Antibody Fv mutations against a DUF433 domain

The starting design is an antibody Fv that sits against helices and a connecting loop of a DUF433 domain-containing protein from Candidatus Berkelbacteria. All structures and binding effects here are computed, not measured.

Target: MVAIVQTKDILGGKPRINGTRLSIDVISGYIACGYGVKEIQRDYPHLSKDEISAALKYLEDNAVRGRKTLESENK

Starting design: VH: QVQLQQPGAELVKPGASVKLSCKASGYTLTSRNMHWVKQRPGRGLEWIGRIYPYKGASAYNEKFKSKATLQVDKPSSTAYMQLSSLTSEDSAVYYCARQSVLNGSAMDYWGQGTTLTVSS VL: QAVVTQESALTTSPGETVTLTCRSSTGAVTEDHRANWVQEKPDHLFTGLIGGTSNRVPGVPARFSGSLIGDKAALTITGGQTEDEAIYFCALQYGEVLVFGGGTKLTVL

In silico complex, binder last:
Amino acid sequence: MVAIVQTKDILGGKPRINGTRLSIDVISGYIACGYGVKEIQRDYPHLSKDEISAALKYLEDNAVRGRKTLESENK
Amino acid sequence: QVQLQQPGAELVKPGASVKLSCKASGYTLTSRNMHWVKQRPGRGLEWIGRIYPYKGASAYNEKFKSKATLQVDKPSSTAYMQLSSLTSEDSAVYYCARQSVLNGSAMDYWGQGTTLTVSS
Amino acid sequence: QAVVTQESALTTSPGETVTLTCRSSTGAVTEDHRANWVQEKPDHLFTGLIGGTSNRVPGVPARFSGSLIGDKAALTITGGQTEDEAIYFCALQYGEVLVFGGGTKLTVL
């Protein structure tokens, strides 16, 4: 069973946790705030730690595909 | 194999700006937060801020918002921190530190630090 | 303006168990503060030990453990060794910001 999937008609084909509408982009917002598995599971209590960890690993492996990176203007 | 390489020292004059570098190897720079930390004798460690290059997101300690700007150059795998309007209070050792994603957000790898001396 | 407080110095002996603590000025330390522990050895050699209160960084010896004890975060070194002589910093997360403690100098005699 594939943990992270892309389906054309779901979320515009964005990567998501299989069986959910929770996109990897939403997960990346937690990482930006310094959060991880516990904070994500608190907000999405039906996800297992393994499902969340798979999403984090997917994001880690595919970070170069981000839409905007490189620089903060601060403030 | 993860390494964060920083220059050992920088000498600058008051009023100038400096851009401190942190070259990442052994992982994809954009995949994790990069933190910047200031160390002065007797003051311990001060968190300056972090940048998550994947989303272009950053957060700063309020004390440093007008002093520091965090940047990343993706092609060179290098994180930068620019410090402006330098004074003797900015003389310190500055570290970059990577934040893990899977290990409870631990700051798992640190650079060796750059000793910044602001001297007239 | 949260202040994070650690013991300034502790002394232990090889084989002994020692616990370092990390207190928040805002109240009890909880899992939401995501306590971080970092070791500094001579010549500015920093190594991450623990994140998210209790998650050991891979490669860190099992004698290092993190927990919440009472209202504080804690780093326990079970069966301390002479190479554990170092300065130990904790950091607590408050929303998007991180605050370091003053550091504990651990001496192993």

Numbering is sequential along each chain. In VH, CDR-H2 lies on the target's Ser28, Ile31 and Ala32, CDR-H1 meets target Glu60, and CDR-H3 rests on target Ile31 and Leu56. VL hydrogen-bonds to the target backbone at Cys33 and Gly34 and forms salt bridges nearby. Each design mutates the best so far, called the working design. Mutated residues belong to the antibody, and their contact partners to the target.

1. Q: VH Ser105 and VL Gln93 hydrogen-bond to the backbone of target Gly34 and Cys33, respectively, and VL Glu31 pairs with Lys38. Is binding gained or reduced with VH Ser105→Leu/VL Glu31→Ser/VL Gln93→His?

A: Reduced, the prediction says. No reliable pose emerges, perhaps because several polar links are disturbed together. The starting design stays.

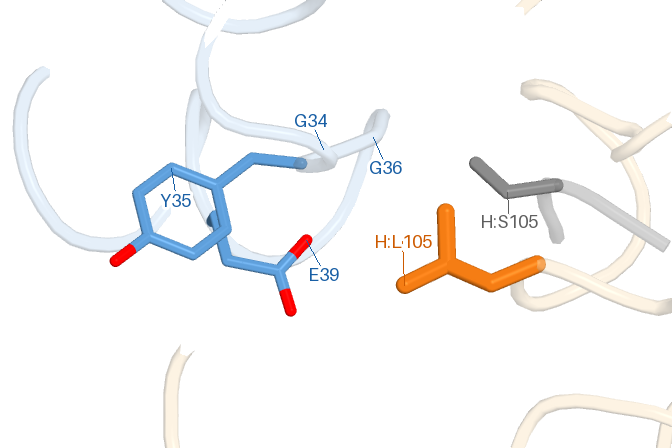
VH Ser105→Leu near target Gly34 and Tyr35, with the old side chain gray, the new one orange and target residues blue. The close-ups each come from a single predicted structure, whose polar contacts are dashed; the text counts only contacts that most of the models share.

2. Q: VH Thr30, in CDR-H1, grazes target Ala63 and Val64. How would binding shift with Thr30→Ala?

A: It would probably strengthen, and this becomes the working design. Alanine only brushes Ala63 and some packing elsewhere is lost, so the contacts don't explain the gain.

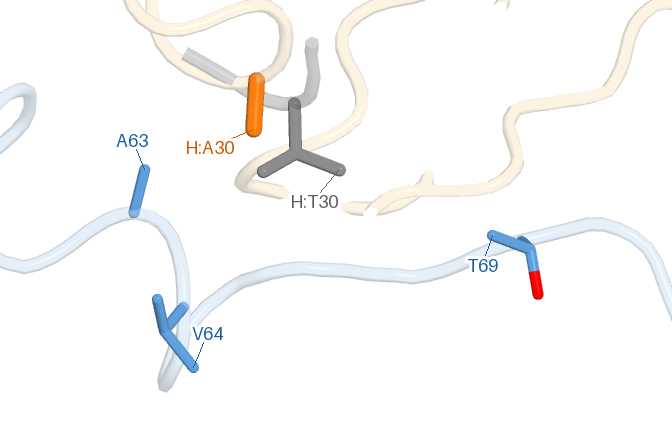
VH Thr30→Ala beside target Ala63 and Val64.

3. Q: VH Ser31 packs against target Glu60, and VL Glu96 against Cys33. Would VH Ser31→Gly/VL Glu96→Ala hurt binding?

A: No, it is predicted to help, and both mutations are kept. Gly31 lightly touches Ile31, Leu59, Glu60 and Ala63, while Ala96 has no lasting contact. Smaller residues may let the loops settle, though either mutation could be responsible.

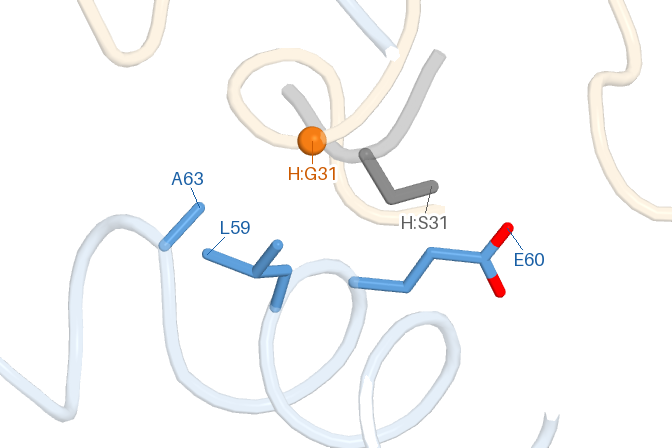
VH Ser31→Gly near target Leu59, Glu60 and Ala63.

4. Q: VH Asn33 hydrogen-bonds to target Ile31's backbone, VH Lys55 bonds to Ser28, and VH Ala57 skims Ala32. Is binding gained or reduced with Asn33→Leu/Lys55→Glu/Ala57→Arg?

A: Gained, as modelled, and all three carry forward. Leu33 grazes Ile31, Glu55 packs on Ser28 and Ala32, and Arg57 leans on Ala32. The pose shifts, letting VH Tyr54 bond to target Asp25 and VH Asn103 reach target Val37. This new fit may outweigh the lost hydrogen bonds.

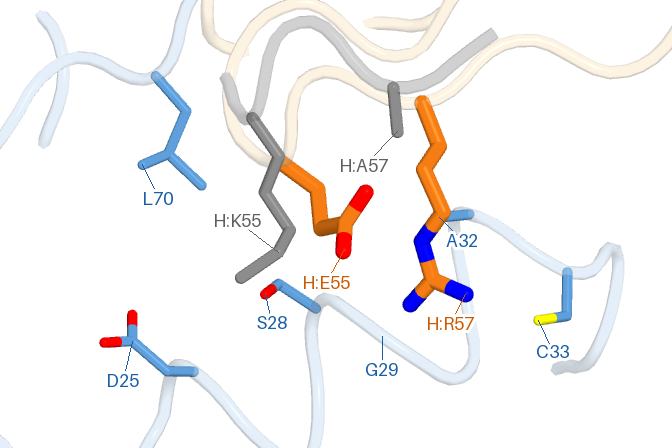
VH Lys55→Glu/Ala57→Arg near target Ser28 and Ala32.

5. Q: VH Thr28 rests on target Val64, VH Tyr52 covers Ser28, Ile31 and Ala32, and VH Ser100 hydrogen-bonds to Glu60. How would binding shift with Thr28→Asn/Tyr52→Asn/Ser100→Leu?

A: It would likely weaken sharply, so the mutations are dropped. No dependable pose is found. Asparagine cannot cover a helix as a ring does, and leucine has no hydroxyl for Glu60; either loss might matter.

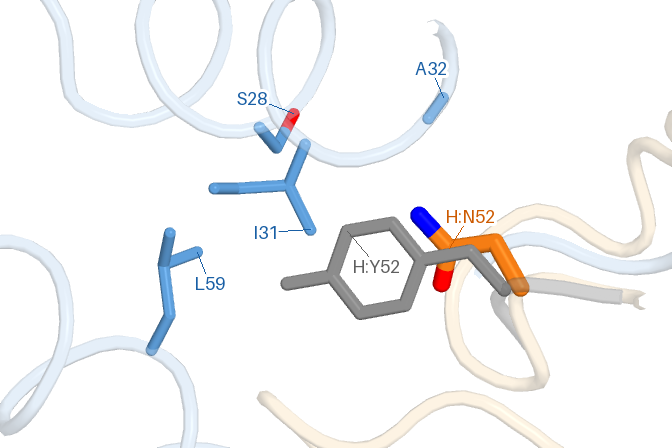
VH Tyr52→Asn, overlaid on the earlier pose, with target Ser28, Ile31 and Ala32.

6. Q: VH Gly31 lies lightly against target Leu59, Glu60 and Ala63. VH Tyr54 hydrogen-bonds to Asp25 and Arg67 and packs on Ser28 and Leu59. Would Gly31→Ala/Tyr54→Arg hurt binding?

A: Yes, it's predicted to hurt badly, and neither is kept. The pose moves, with Ala31 against Glu60 and Arg54 bonding to Ser28 and lying on Leu59 and Ala63. Losing tyrosine's ring and bonds is a plausible cause, as is crowding at VH 31.

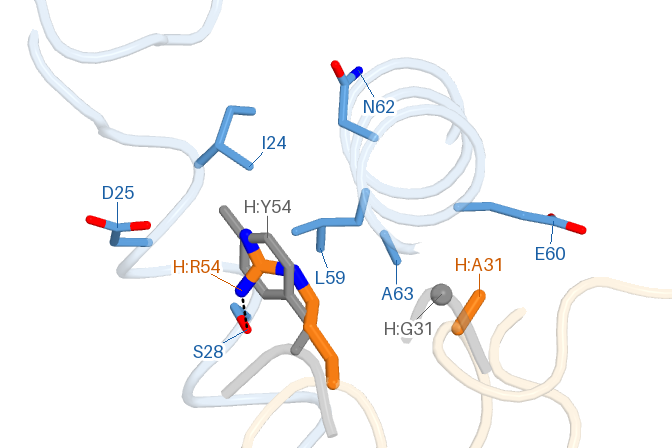
VH Gly31→Ala/Tyr54→Arg near target Asp25, Ser28, Leu59 and Glu60.

7. Q: VH Pro53 just reaches target Leu70, next to VH Tyr54 with its bonds to Asp25 and Arg67. Is binding gained or reduced with Pro53→Trp/Tyr54→Gln?

A: Greatly reduced in the prediction, so the working design stands. The pose becomes uncertain. Replacing rigid proline may reshape CDR-H2, and glutamine lacks tyrosine's flat packing surface.

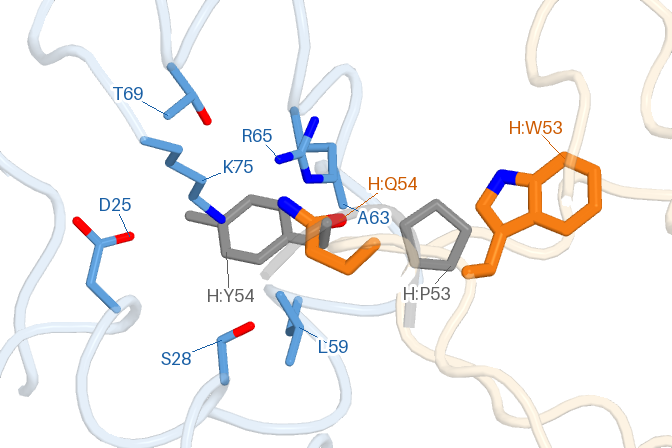
VH Pro53→Trp/Tyr54→Gln near target Asp25, Ser28 and Leu59.

8. Q: VH Val101, in CDR-H3, packs against target Ile31, Leu56 and Glu60, and its backbone bonds to Glu60. How would binding shift with Val101→Ile?

A: It would probably strengthen, and the mutation is adopted. Isoleucine keeps those contacts and also reaches Leu59. Its extra carbon seems to fill the hydrophobic patch between the helices more completely.

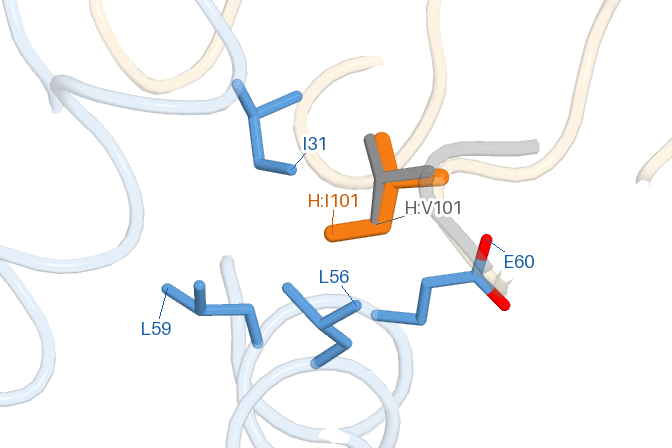
VH Val101→Ile among target Ile31, Leu56, Leu59 and Glu60.

9. Q: VH Ala30 brushes target Ala63, VH Glu55 lies on Ser28 and Ala32, and VH Ile101 fills the hydrophobic patch. Would Ala30→Arg/Glu55→Leu/Ile101→Val hurt binding?

A: Yes, a large loss is predicted, and the design is set aside. It has no trustworthy pose. Valine was accommodated earlier, so bulk at VH 30 or lost charge at VH 55 probably contributes.

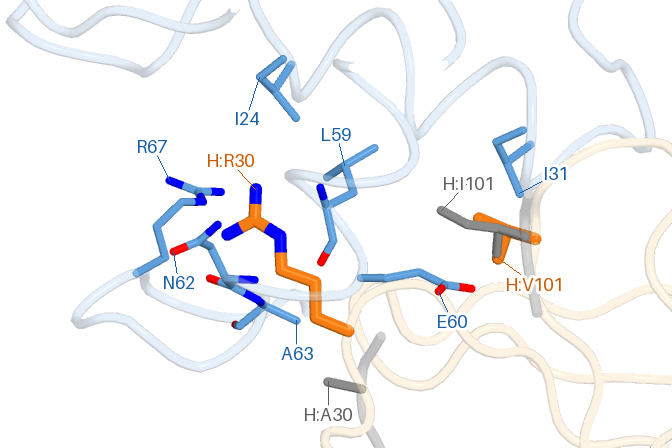
VH Ala30→Arg/Ile101→Val, overlaid on the earlier pose, with target Ile31, Leu59 and Ala63.

10. Q: VH Arg32 forms a salt bridge with target Glu60, and VL Gly95, in CDR-L3, grazes Gly34. Is binding gained or reduced with VH Arg32→Tyr/VL Gly95→Arg?

A: Gained, by prediction, and both join the working design. Tyr32 hydrogen-bonds to Glu60 and packs against it, Arg95 lies on Tyr35, and VH Ala30 settles onto target Ala63. Glu60 apparently accepts a neutral donor, though the credit cannot be divided.

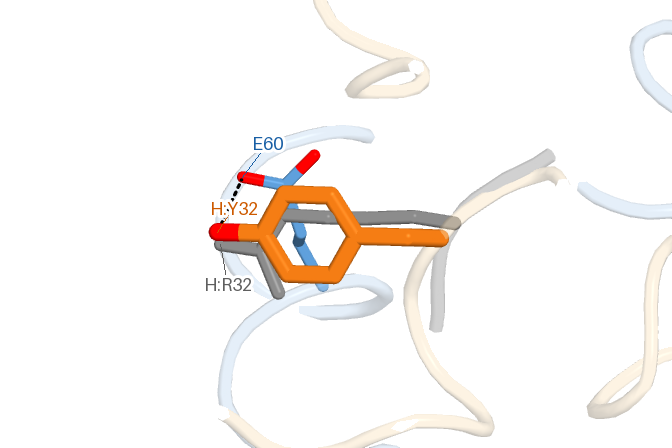
VH Arg32→Tyr beside target Glu60.

11. Q: VH Glu55 packs along target Ser28, Gly29 and Ala32. How would binding shift with Glu55→Arg?

A: It would likely weaken, so glutamate stays. Arginine gains a salt bridge with Asp25 and a hydrogen bond to Ser28, while packing on Gly29 and between VH Ala30 and target Ala63 is lost. The contacts don't clearly explain the result; repulsion from nearby VH Arg57 is one possibility.

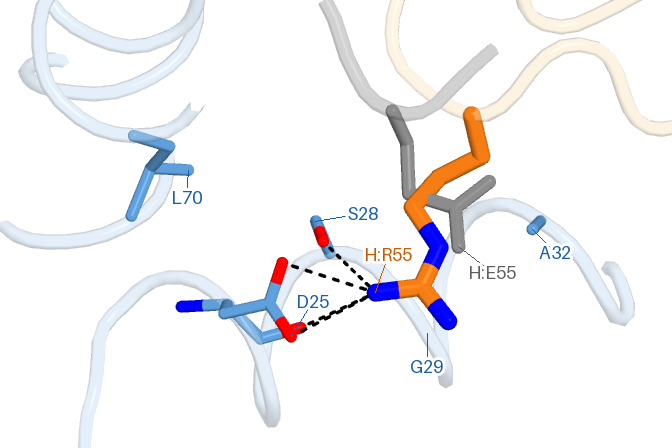
VH Glu55→Arg near target Asp25, Ser28, Gly29 and Ala32.

12. Q: VH Gly56, in CDR-H2, makes faint contact with target Glu71. Would Gly56→Arg hurt binding?

A: No, likely no real effect, and glycine remains. Arginine packs against Thr69 and hydrogen-bonds to it. Bonds at the interface's edge may be worth little because water competes for them.

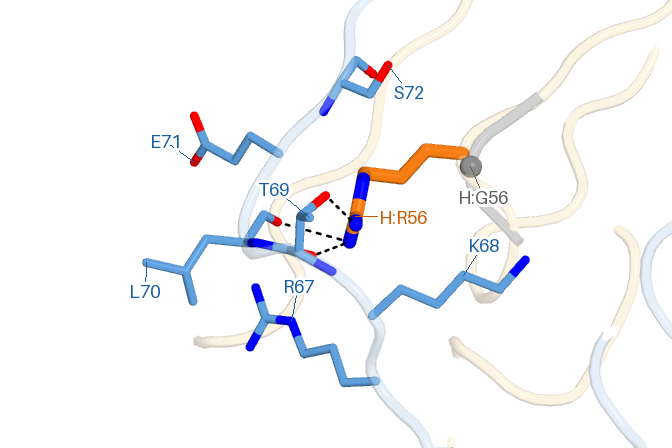
VH Gly56→Arg near target Thr69 and Glu71.

13. Q: VH Tyr32 bonds to target Glu60, VH Tyr52 covers Ser28, Ile31 and Ala32, and VH Gly56 skims Glu71. Is binding gained or reduced with Tyr32→Glu/Tyr52→Ala/Gly56→Ile?

A: Predicted binding is much reduced, and nothing carries forward. No convincing pose remains. Glu32 would likely repel Glu60, and Ala52 would leave the helix uncovered.

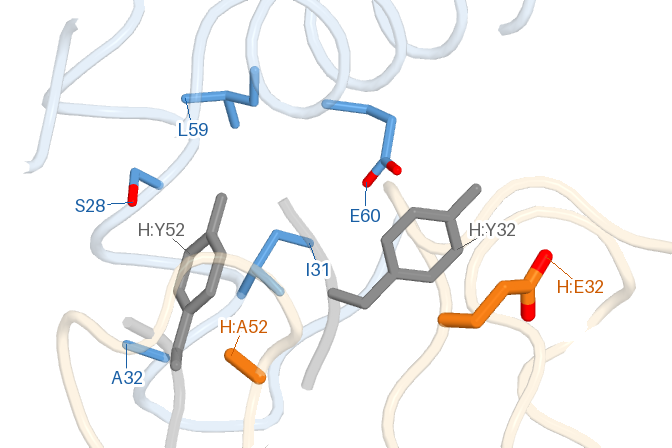
VH Tyr32→Glu/Tyr52→Ala near target Ser28, Ile31, Ala32 and Glu60.

14. Q: VL Arg95 rests on target Tyr35. How would binding shift with Arg95→Lys?

A: It would probably not shift, and arginine is retained. Lysine only brushes Cys33 and Gly34, suggesting that the Tyr35 contact is dispensable.

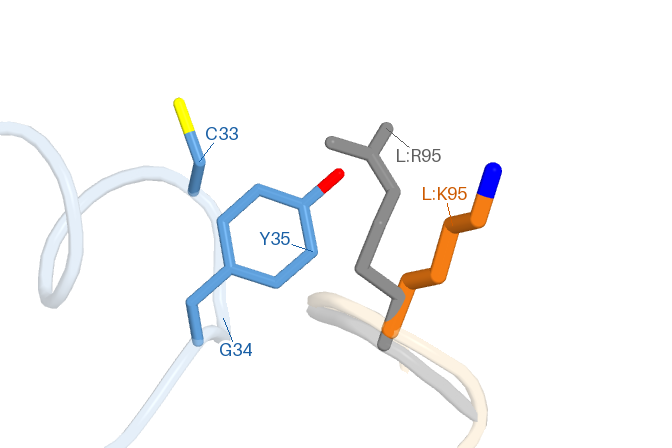
VL Arg95→Lys near target Cys33, Gly34 and Tyr35.

15. Q: VH Pro53 grazes target Arg67, and VL Arg95 lies on Tyr35. Would VH Pro53→Met/VL Arg95→Thr hurt binding?

A: Yes, it's predicted to hurt severely, and both are discarded. The pose is unreliable. Since VL 95 has accommodated glycine and lysine, losing proline's hold on CDR-H2 is the likelier cause, though that is not tested alone.

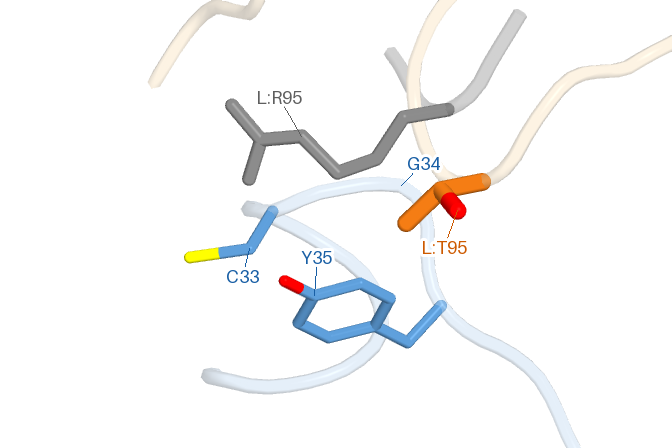
VL Arg95→Thr near target Cys33, Gly34 and Tyr35.

16. Q: VH Gly31 lies near target Glu60, VH Arg50 bonds to Ala32's backbone, and VH Tyr54 bonds to Asp25 while packing on Ser28, Leu59, Ala63, Arg65 and Gly66. Is binding gained or reduced with Gly31→Asp/Arg50→Asn/Tyr54→Leu?

A: Strongly reduced, as computed, leaving the working design unchanged. No clear pose forms. Aspartate may repel Glu60, asparagine may fall short of Ala32, and leucine's side chain cannot bond to Asp25.

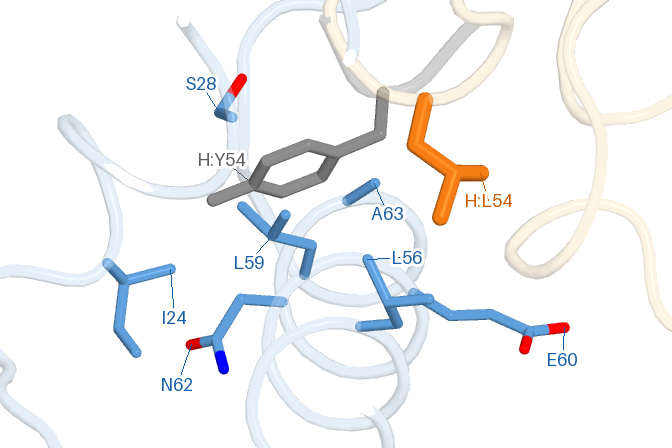
VH Tyr54→Leu near target Ser28, Leu59 and Ala63.

17. Q: VH Tyr52 and Tyr54 both pack on target Ser28, Tyr54 bonds to Asp25, and VH Leu102 rests on Leu56 and Lys57. How would binding shift with Tyr52→Phe/Tyr54→Met/Leu102→Asn?

A: It would likely weaken greatly, so none is kept. The pose shifts: Phe52 holds Ile31 and Ala32, and Met54 holds Leu59 and Ala63, but both leave Ser28 and the Asp25 bond disappears. Asn102 trades its packing for a backbone bond to Glu60, and VH Tyr32 loses its own bond there. These losses probably add up.

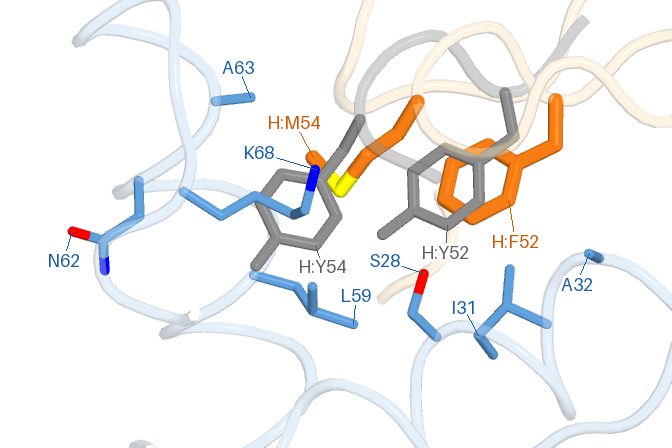
VH Tyr52→Phe/Tyr54→Met near target Ser28, Ile31, Ala32 and Leu59.

Design 10 is the best overall, predicted to bind far better than the start and with a confidently modelled interface. It carries VH Thr30→Ala/Ser31→Gly/Arg32→Tyr/Asn33→Leu/Lys55→Glu/Ala57→Arg/Val101→Ile and VL Gly95→Arg/Glu96→Ala.

Final design: VH: QVQLQQPGAELVKPGASVKLSCKASGYTLAGYLMHWVKQRPGRGLEWIGRIYPYEGRSAYNEKFKSKATLQVDKPSSTAYMQLSSLTSEDSAVYYCARQSILNGSAMDYWGQGTTLTVSS VL: QAVVTQESALTTSPGETVTLTCRSSTGAVTEDHRANWVQEKPDHLFTGLIGGTSNRVPGVPARFSGSLIGDKAALTITGGQTEDEAIYFCALQYRAVLVFGGGTKLTVL

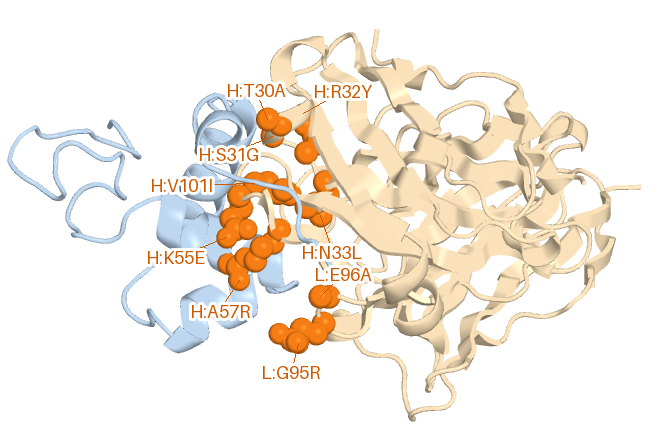
The final complex, with the target pale blue, the antibody pale orange and side chains that differ from the start as orange spheres.

Against this target, the predictions favor hydrophobic CDR-H3 residues: isoleucine at VH 101 for target Ile31, Leu56 and Leu59, with VH Leu102 alongside. They favor tyrosines at VH 52 and 54 over the target's Ser28 helix, with Tyr54 bonding to Asp25, and keeping VH Pro53 between them, although these positions change only in combinations. Target Glu60 suits hydrogen-bond donors such as VH Tyr32 and Ser100, with small residues at VH 30 and 31. VH Arg50, VL Arg34 and VL Gln93 supply polar side chains for the target backbone at Ala32 and Gly34, while VL Asp32 and Arg34 complement target Lys38 and Glu39.

The predictions argue against acidic side chains beside target Glu60, replacing the CDR-H2 tyrosines, and arginine at VH 55. Extra hydrogen bonds at the rim, as from VH 56, bring no expected gain.